# Designing a nanobody against Hungatella hathewayi cytidylate kinase

Target, cytidylate kinase: MERAITISREFGSGGRELGVRLAESLGIPFYDKELISMAAEESDMPEDAFLHYDENMPLIKDPLDRHFYSPFSSIYQVPMSDQIFLAQSRVIRKLAEQGPCVIVGRCADMVLENSVNLFIYAKMKDRIRRMNSLETGVDPVKMESRIREVDRKRKDYYQYYTGNEWGKAQNYHLSLESGLVGVDGCLKAVLAYLESVQ

Starting nanobody, numbered sequentially: DVQLVESGGGVVQPGGSLRLSCVASGYTSSLEMNGWYRQAPGKEREKVAHIISKRLINYADSAKGRFTISRDESKNTVYLQMNSLRPEDTAAYYCRAIFDYPYTSYWGQGTLVTVSS

Predicted starting complex, target first:
């Protein structure tokens, strides 16, 4: 396997779990939260900032936006979201140069020019069921709201930086619905697809 | 010293076209991101478009389908081609560049675009 594999995913679809298991099956590194620590170290910025702005776009009413609109106070300041995106992008490119790997989110499908790009989705009911089995005691109504908020943030982030529609099948090499076949079924499908990749 | 110099602004009738240019000089670190922003009188400065690594291009809704951002590496120039101009596009247009070491942004002085009958 010569290429990086990127996984974009709806919250609760099992896409991250698929990524972990795919990396294990192929014997290659898996990157998700590790991108945060690596980017913070490379950019000499605090890790707490990366946690807050990870997969978030700049907000117009953010205090940093007020400095952004002032020519004297914002000449040398970059919105924190942009700094974090650029730092993570450099790390993603560096890791993909070192060898095949699995990378979750962070626009890696567009940052990398030669990756195999996956999108993992599922019906809301299946995502609620999966998340409730993982996080007991959460009200199902609150879980749906949380899922929609995370998906909205991921969509806004992806579209803000790349200009492409998040989750549109034509923007990915393989899009898989995980509710019917489970993560195990998705893994088999991905492995079969990879056998045909040059 | 990093300098960004915009040009190409002017007065144009509705439906007309302008091409803005922004030439960058004086930098030693990697250019990561270019953007075009605009500020109409009495309004906040807003993003019109950005380009990252030639592949990641986004437009404000007001610009989609009418404006095109591009970069010519051989001339160290970023462009904004503006077609089908409308009176509400009247603004000062600013070029922005972001470099990776340190993560700093630089702005041009701006070029005025006036769209009027």
């Amino acid at each position: 396997m010569e290429r990086a594999i990127t996984i974009s995913r709806e919250f609760g679809s099992g896409g991250r779990e698929l990524g972990v298991r795919l990396a294990e099956s192929l014997g290659i590194p898996f990157y998700d939260k590790e991108l945060i620590s690596m980017a913070a170290e490379e950019s000499d910025m605090p890790e707490d900032a990366f946690l807050h702005y990870d997969e978030n776009m700049p907000l117009i009413k953010d205090p940093l936006d007020r400095h952004f609109y002032s020519p004297f106070s914002s000449i040398y300041q970059v919105p924190m979201s942009d700094q974090i995106f650029l730092a993570q992008s450099r790390v993603i490119r560096k890791l993909a140069e070192q060898g095949p790997c699995v990378i979750v989110g962070r626009c890696a499908d567009m940052v990398l020019e030669n990756s195999v790009n996956l999108f993992i989705y599922a019906k809301m009911k299946d995502r609620i069921r999966r998340m409730n089995s993982l996080e007991t005691g959460v009200d199902p109504v609150k879980m749906e709201s949380r899922i929609r908020e995370v998906d909205r943030k991921r969509k806004d982030y992806y579209q803000y930086y790349t200009g492409n529609e998040w989750g549109k099948a034509q923007n990915y090499h393989l899009s898989l619905e995980s509710g019917l076949v489970g993560v195990d079924g998705c893994l088999k499908a991905v492995l079969a697809y990879l056998e045909s990749v040059q | 010293d990093v300098q960004l110099v915009e040009s190409g602004g002017g007065v144009v009738q509705p439906g007309g076209s302008l091409r803005l240019s922004c030439v960058a000089s004086g930098y030693t670190s990697s250019l990561e991101m270019n953007g075009w922003y605009r500020q109409a009188p009495g309004k906040e400065r807003e993003k019109v478009a950005h380009i990252i690594s030639k592949r990641l291009i986004n437009y404000a809704d007001s610009a989609k389908g009418r404006f095109t951002i591009s970069r010519d590496e051989s001339k160290n120039t970023v462009y904004l081609q503006m077609n089908s101009l409308r009176p509400e596009d009247t603004a000062a247009y600013y070029c922005r560049a972001i470099f990776d070491y340190p993560y700093t942004s630089y702005w041009g002085q701006g070029t005025l675009v006036t769209v009027s009958s």

All structures and binding effects here are computed predictions, not measurements.

## M33E/L56G/I98V

With M33E/L56G/I98V, the design ranks far worse than the start and has no reliable modelled pose. The binder's L56, in CDR2, had rested against target F85, M110, Y161 and T162, a largely hydrophobic patch that glycine cannot fill. Valine shortens the side chain facing target V78, and E33 puts an acid near target D82. Any of these could contribute.

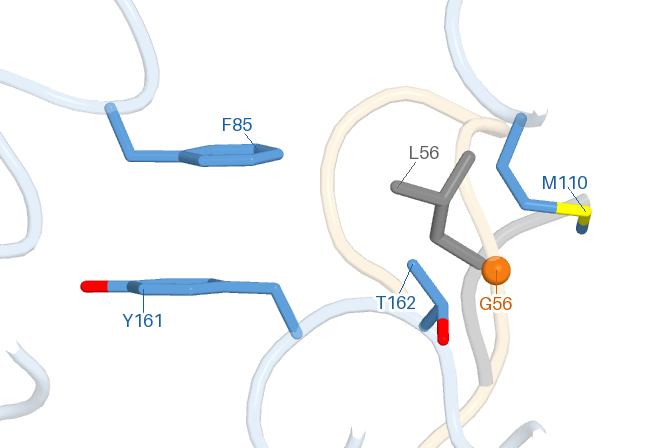
L56G overlaid on the earlier pose near F85, M110, Y161 and T162, with the old side chain gray, the new one orange and target residues blue. Only one of the repeated predictions is pictured each time, with dashes for its possible hydrogen bonds; the text follows the consensus of the predictions, so the two can differ.

## Y101K/Y103N/T104I

Predicted binding is improved by the CDR3 changes Y101K/Y103N/T104I. The binder's Y103 lay against target Q83, L86 and A87. The smaller N103 hydrogen-bonds to Q83 and pairs its backbone with target V78, while binder S105 gains a backbone bond to target Y76.

I104 touches Y76 as threonine did, and K101 has no stable partner. Closer backbone pairing may explain the gain, and this variant becomes the baseline.

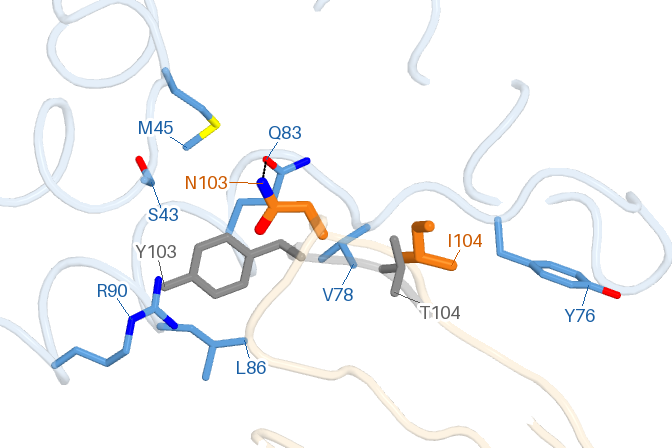
Y103N and T104I with target Y76, V78, Q83 and L86.

## H50W/R55A/N58V

The CDR2 variant H50W/R55A/N58V is a much poorer predicted binder. All three original side chains hydrogen-bonded to the target's backbone: H50 at Y160 and Y161, R55 at D109 and M110, and N58 at Y160. Their replacements still touch the target but make none of these bonds, suggesting that nonpolar contact is a poor substitute here.

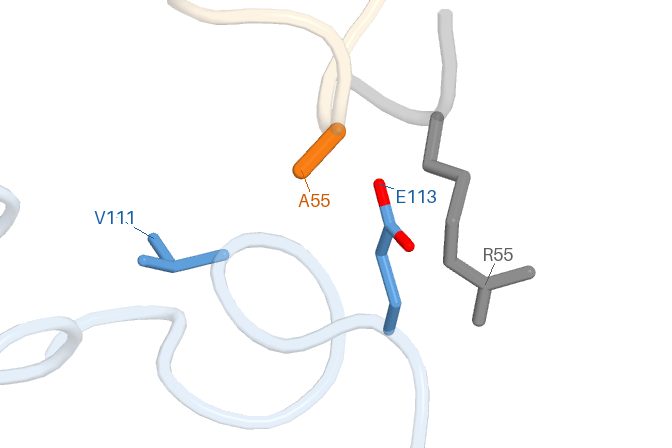
R55A near target V111 and E113, with the old binder overlaid on the new pose.

## I57Y/S105G

I57Y/S105G leaves predicted binding essentially unchanged, so the baseline stays. Binder position 57 loses its backbone bond to target G163, while G105 keeps the one to target Y76, which needs no side chain. New contacts elsewhere, including a salt bridge from binder E44 to target K61, may offset the loss.

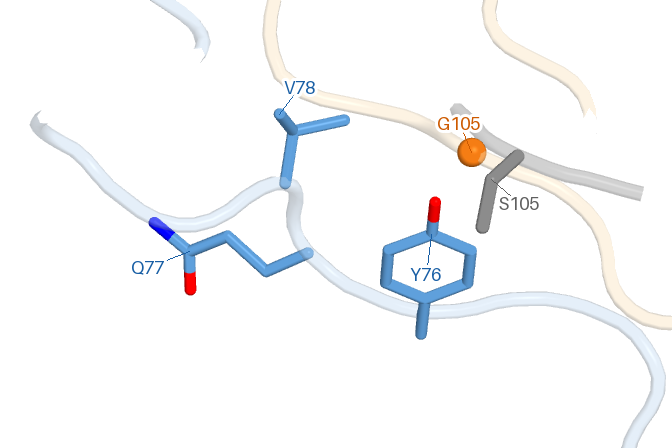
S105G beside target Y76, Q77 and V78.

## R55Y/I98G

Predicted binding is sharply reduced with R55Y/I98G, and no dependable pose emerges. Tyrosine cannot reproduce the way binder R55 donates hydrogen bonds to the backbone of both target D109 and M110. Glycine removes I98's hydrophobic contact with target V78 and L86. Either loss could unsettle the complex.

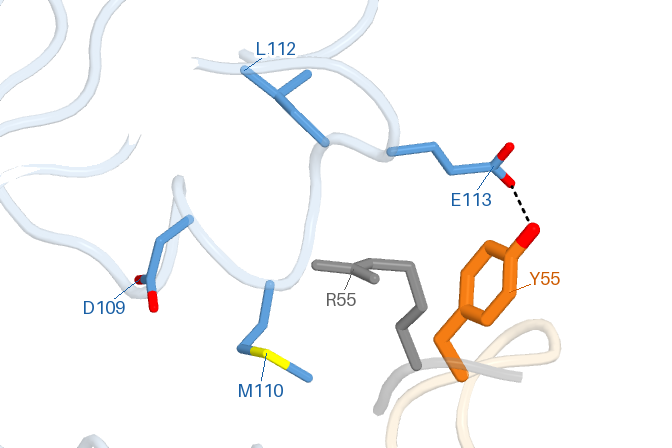
R55Y with target D109, M110, L112 and E113.

## E32K/Y106W

E32K/Y106W ranks worse than the baseline. In CDR1, E32 touched target L86 and formed a salt bridge with target R90. Lysine instead brings a positive charge close to target R93, making repulsion a likely cause. Neither aromatic residue at binder position 106 holds a lasting contact, though the nearby N103 loses its backbone bond to target V78.

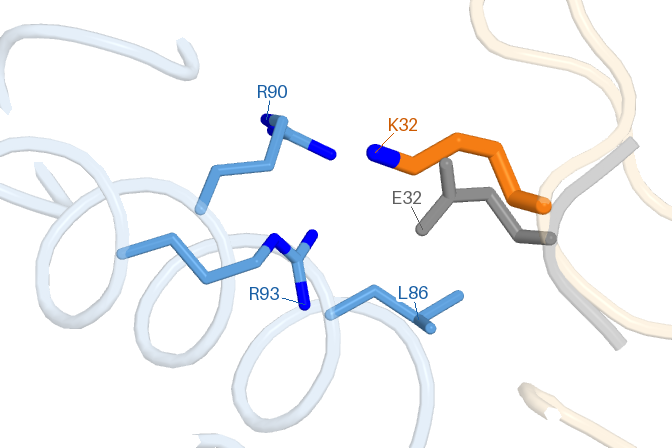
E32K near target L86, R90 and R93.

## L56G/R96H/S105Q

Combining L56G/R96H/S105Q gives a far poorer predicted binder. G56 only grazes the patch where leucine contacted target F85, M110, V111 and T162, and H96 loses arginine's faint contact with target P79 and D82. Q105 adds contacts along target Y76 to V78, but binder N103 loses its backbone pairing. The emptied hydrophobic patch is a plausible culprit, though it is not tested alone.

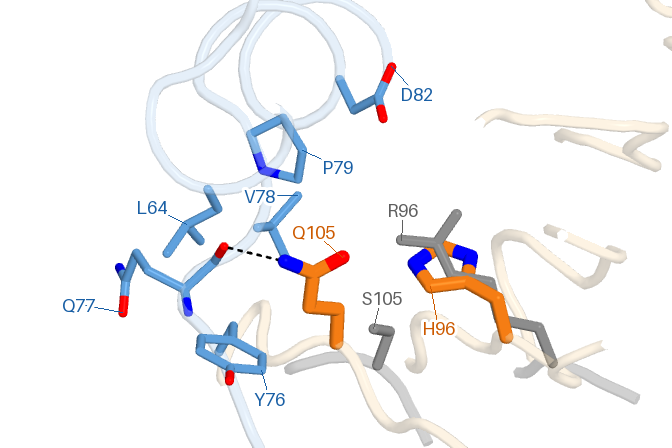
S105Q and R96H with target Y76, Q77, V78, P79 and D82.

## L56M/S105E

L56M/S105E ranks better and becomes the baseline. The binder's M56 gives up target F85 but stays against M110, V111 and T162, so a flexible hydrophobic chain appears to fit. E105 keeps the backbone bond to target Y76, lies along Y76 to V78 and hydrogen-bonds to target H67.

Binder I57 also gains a backbone bond to target T162, while N103 loses its own to V78. The credit cannot be divided between the changes.

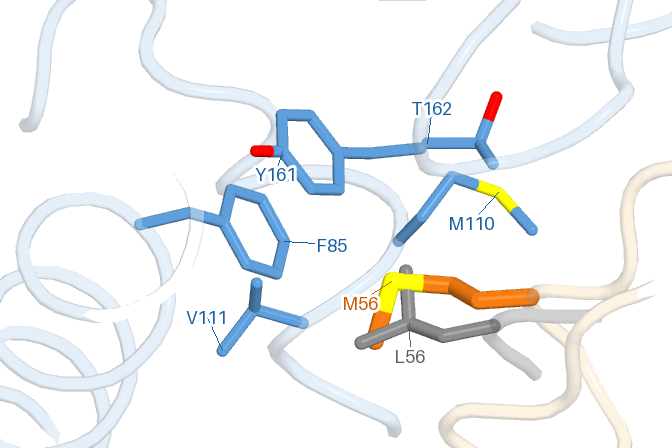
L56M among target F85, M110, V111, Y161 and T162.

## P102S/E105A

P102S/E105A improves predicted binding and is carried forward. A105 sheds glutamate's side-chain contacts but retains the backbone bond to target Y76, and S102 only brushes target V78.

The gains appear around them. Binder N103 pairs with V78 again, K101 forms a salt bridge with target E42, and framework W107 hydrogen-bonds to the backbone of target I75. Removing a rigid proline and a long side chain may let CDR3 settle more closely.

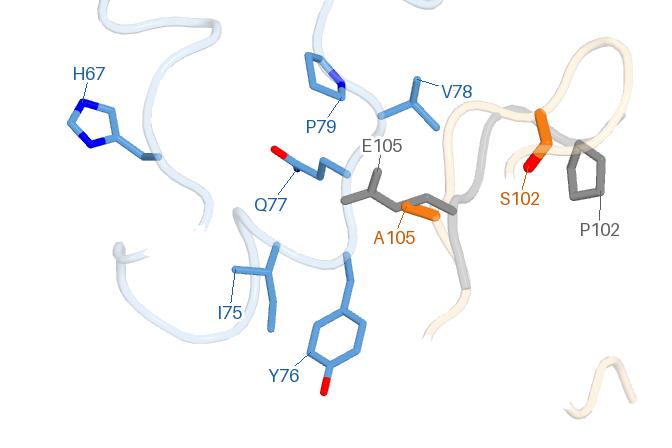
E105A and P102S with target H67 and I75 through P79.

## R96F/D100K

Predicted binding is reduced by R96F/D100K. Two salt bridges disappear, from binder R96 to target D82 and from binder D100 to target R90. F96 touches target F68 instead, while K100 lies against the similarly charged R90. Binder W107 also loses its hold on target I75. Poorer charge matching may be part of the cost.

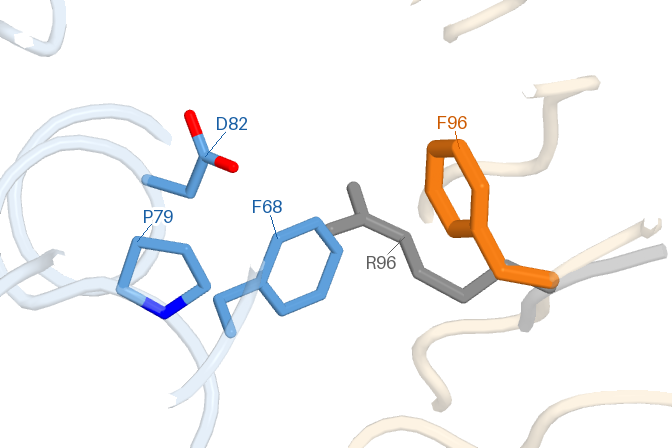
R96F near target F68, P79 and D82.

## M56I/D100N/K101T

M56I/D100N/K101T ranks far below the baseline. I56 touches the same target residues as methionine, but N100 and T101 give up the salt bridges to target R90 and E42. In CDR2, H50 and R55 lose bonds to the backbone of target Y160 and D109, respectively. Both the lost charges and a loop disturbed by branched isoleucine could matter.

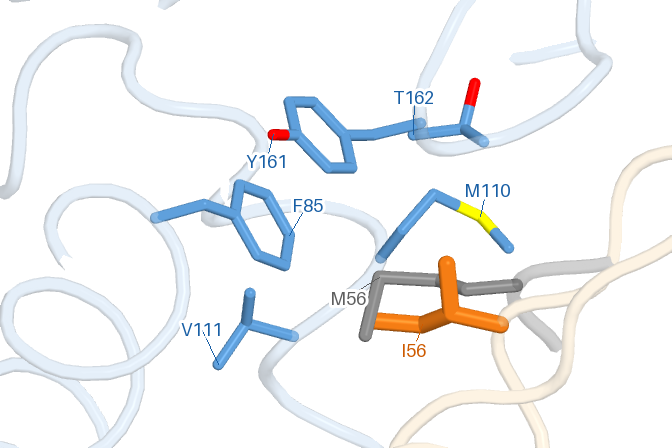
M56I with target F85, M110, V111, Y161 and T162.

## D100P/A105S

With D100P/A105S, predicted binding is about the same and the baseline is retained. Proline loses the salt bridge to target R90, but also removes an acid from beside target E42, so the effects may cancel. Binder S105 preserves the backbone bond to target Y76 and adds some contact with that residue.

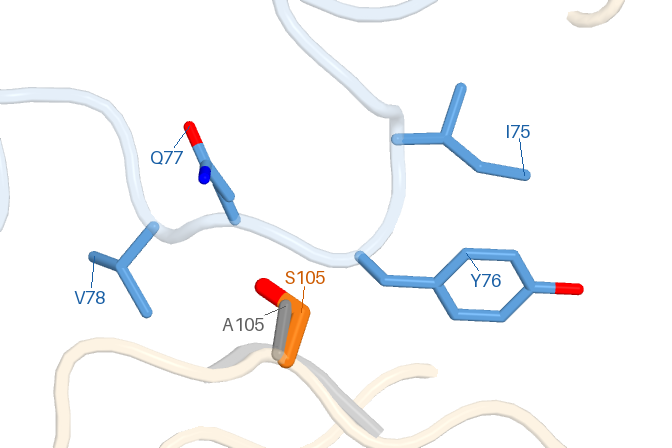
A105S alongside target I75, Y76, Q77 and V78.

## I98L/S102K/A105S

The I98L/S102K/A105S variant is a poorer predicted binder. L98 keeps contact with target V78 and adds L86, while K102 finds no regular partner. S105 now lacks the backbone bond to target Y76. Since serine made that bond in other variants, the changes at binder positions 98 and 102 may be shifting the loop.

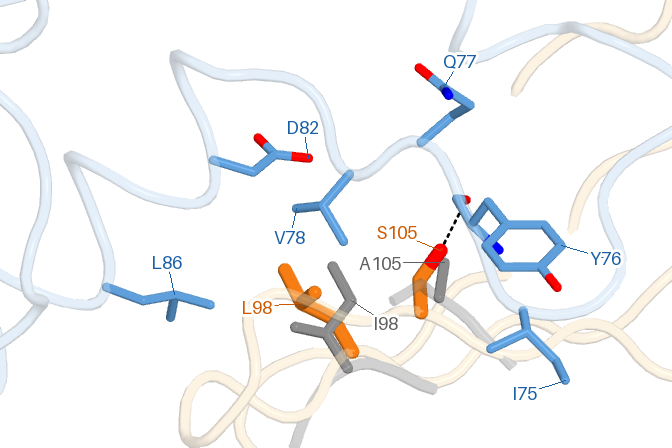
A105S and I98L with target Y76, V78, D82 and L86.

## M33A/I57T/D100W

M33A/I57T/D100W ranks level with the baseline and is not kept. A33 loses contact with target D82, and T57 loses the backbone bond to target T162. W100 trades the R90 salt bridge for a broad contact with target E42, S43, A87 and R90. That surface may compensate, even though binder R96 and K101 also lose their salt bridges.

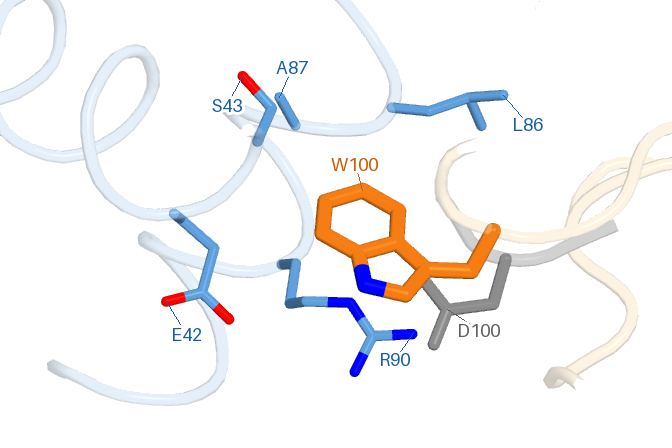
W100 replacing D100 near target E42, S43, A87 and R90.

## M56H/I104T

Predicted binding drops steeply with M56H/I104T. Histidine gains a hydrogen bond to the backbone of target M110 but loses contact with V111. The neighbouring binder R55 loses its bonds to target D109 and L112. Binder position 104 touches the target only lightly with either residue, so the polar ring at 56 is the likelier cause.

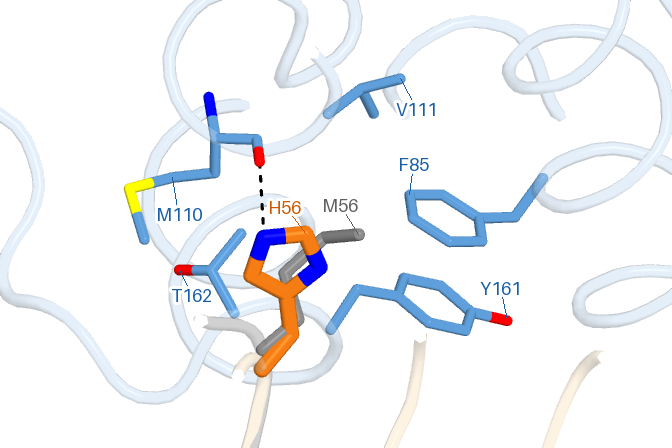
M56H among target F85, M110, V111, Y161 and T162.

## R55K/N103G

R55K/N103G ranks worse. Binder R55 reached the backbone of target D109, M110 and L112, whereas lysine bonds only to L112. It keeps the charge but lacks arginine's broad hydrogen-bonding group, which may explain the drop. G103 still pairs with target V78, although binder W107 loses contact with target I75, so the CDR3 change could also contribute.

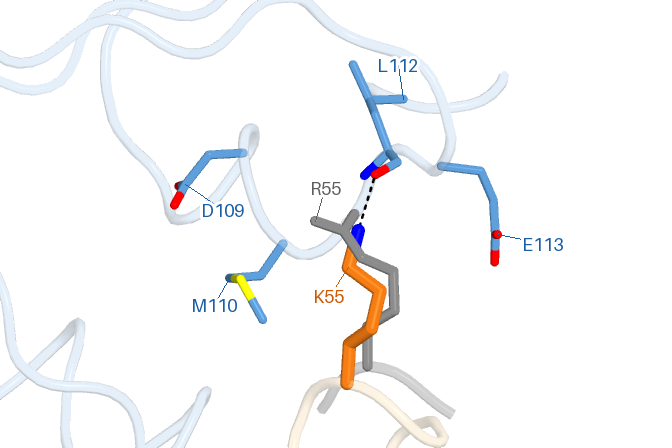
R55K beside target D109, M110, L112 and E113.

## The final design

The best design is the baseline reached with P102S/E105A. It carries L56M/Y101K/P102S/Y103N/T104I/S105A relative to the start, ranks far better and has a confidently predicted interface.

Final nanobody: DVQLVESGGGVVQPGGSLRLSCVASGYTSSLEMNGWYRQAPGKEREKVAHIISKRMINYADSAKGRFTISRDESKNTVYLQMNSLRPEDTAAYYCRAIFDKSNIAYWGQGTLVTVSS

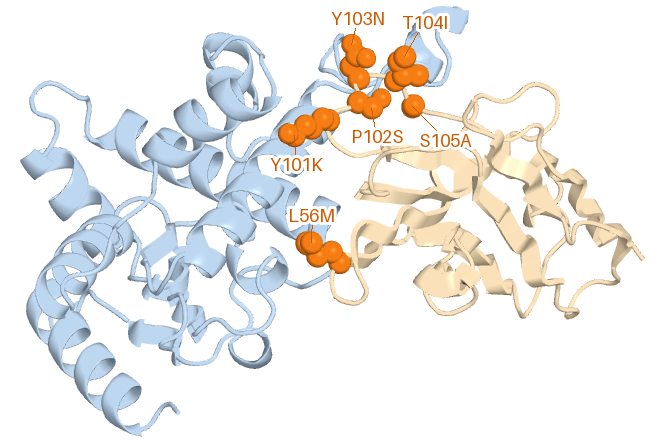
The final complex, with the target pale blue, the binder pale orange and side chains that differ from the start as orange spheres.

## What this target wants

Most changes were tested in groups, so single-position preferences are inferences. In CDR2, the predictions favor hydrogen-bond donors facing the target's backbone: R55 for D109, M110 and L112, and H50 and N58 for Q159 to Y161. Binder position 56 suits methionine or leucine against target M110, V111 and T162.

In CDR3, they favor backbone pairing from binder positions 103 and 105 to target V78 and Y76. The best design uses compact asparagine and alanine there, with I98 against V78 and framework W107 against I75.

Around these anchors, the predictions favor complementary charges: binder E32 near target R90 and R93, R96 near D82, and K101 near E42. These bridges are not all essential, and variants with proline or tryptophan at position 100 hold their rank.

The changes to avoid, on these predictions, are replacing binder R55 or I98, putting glycine, isoleucine or histidine at 56, and placing lysine at 32 or 100 beside the target's arginines.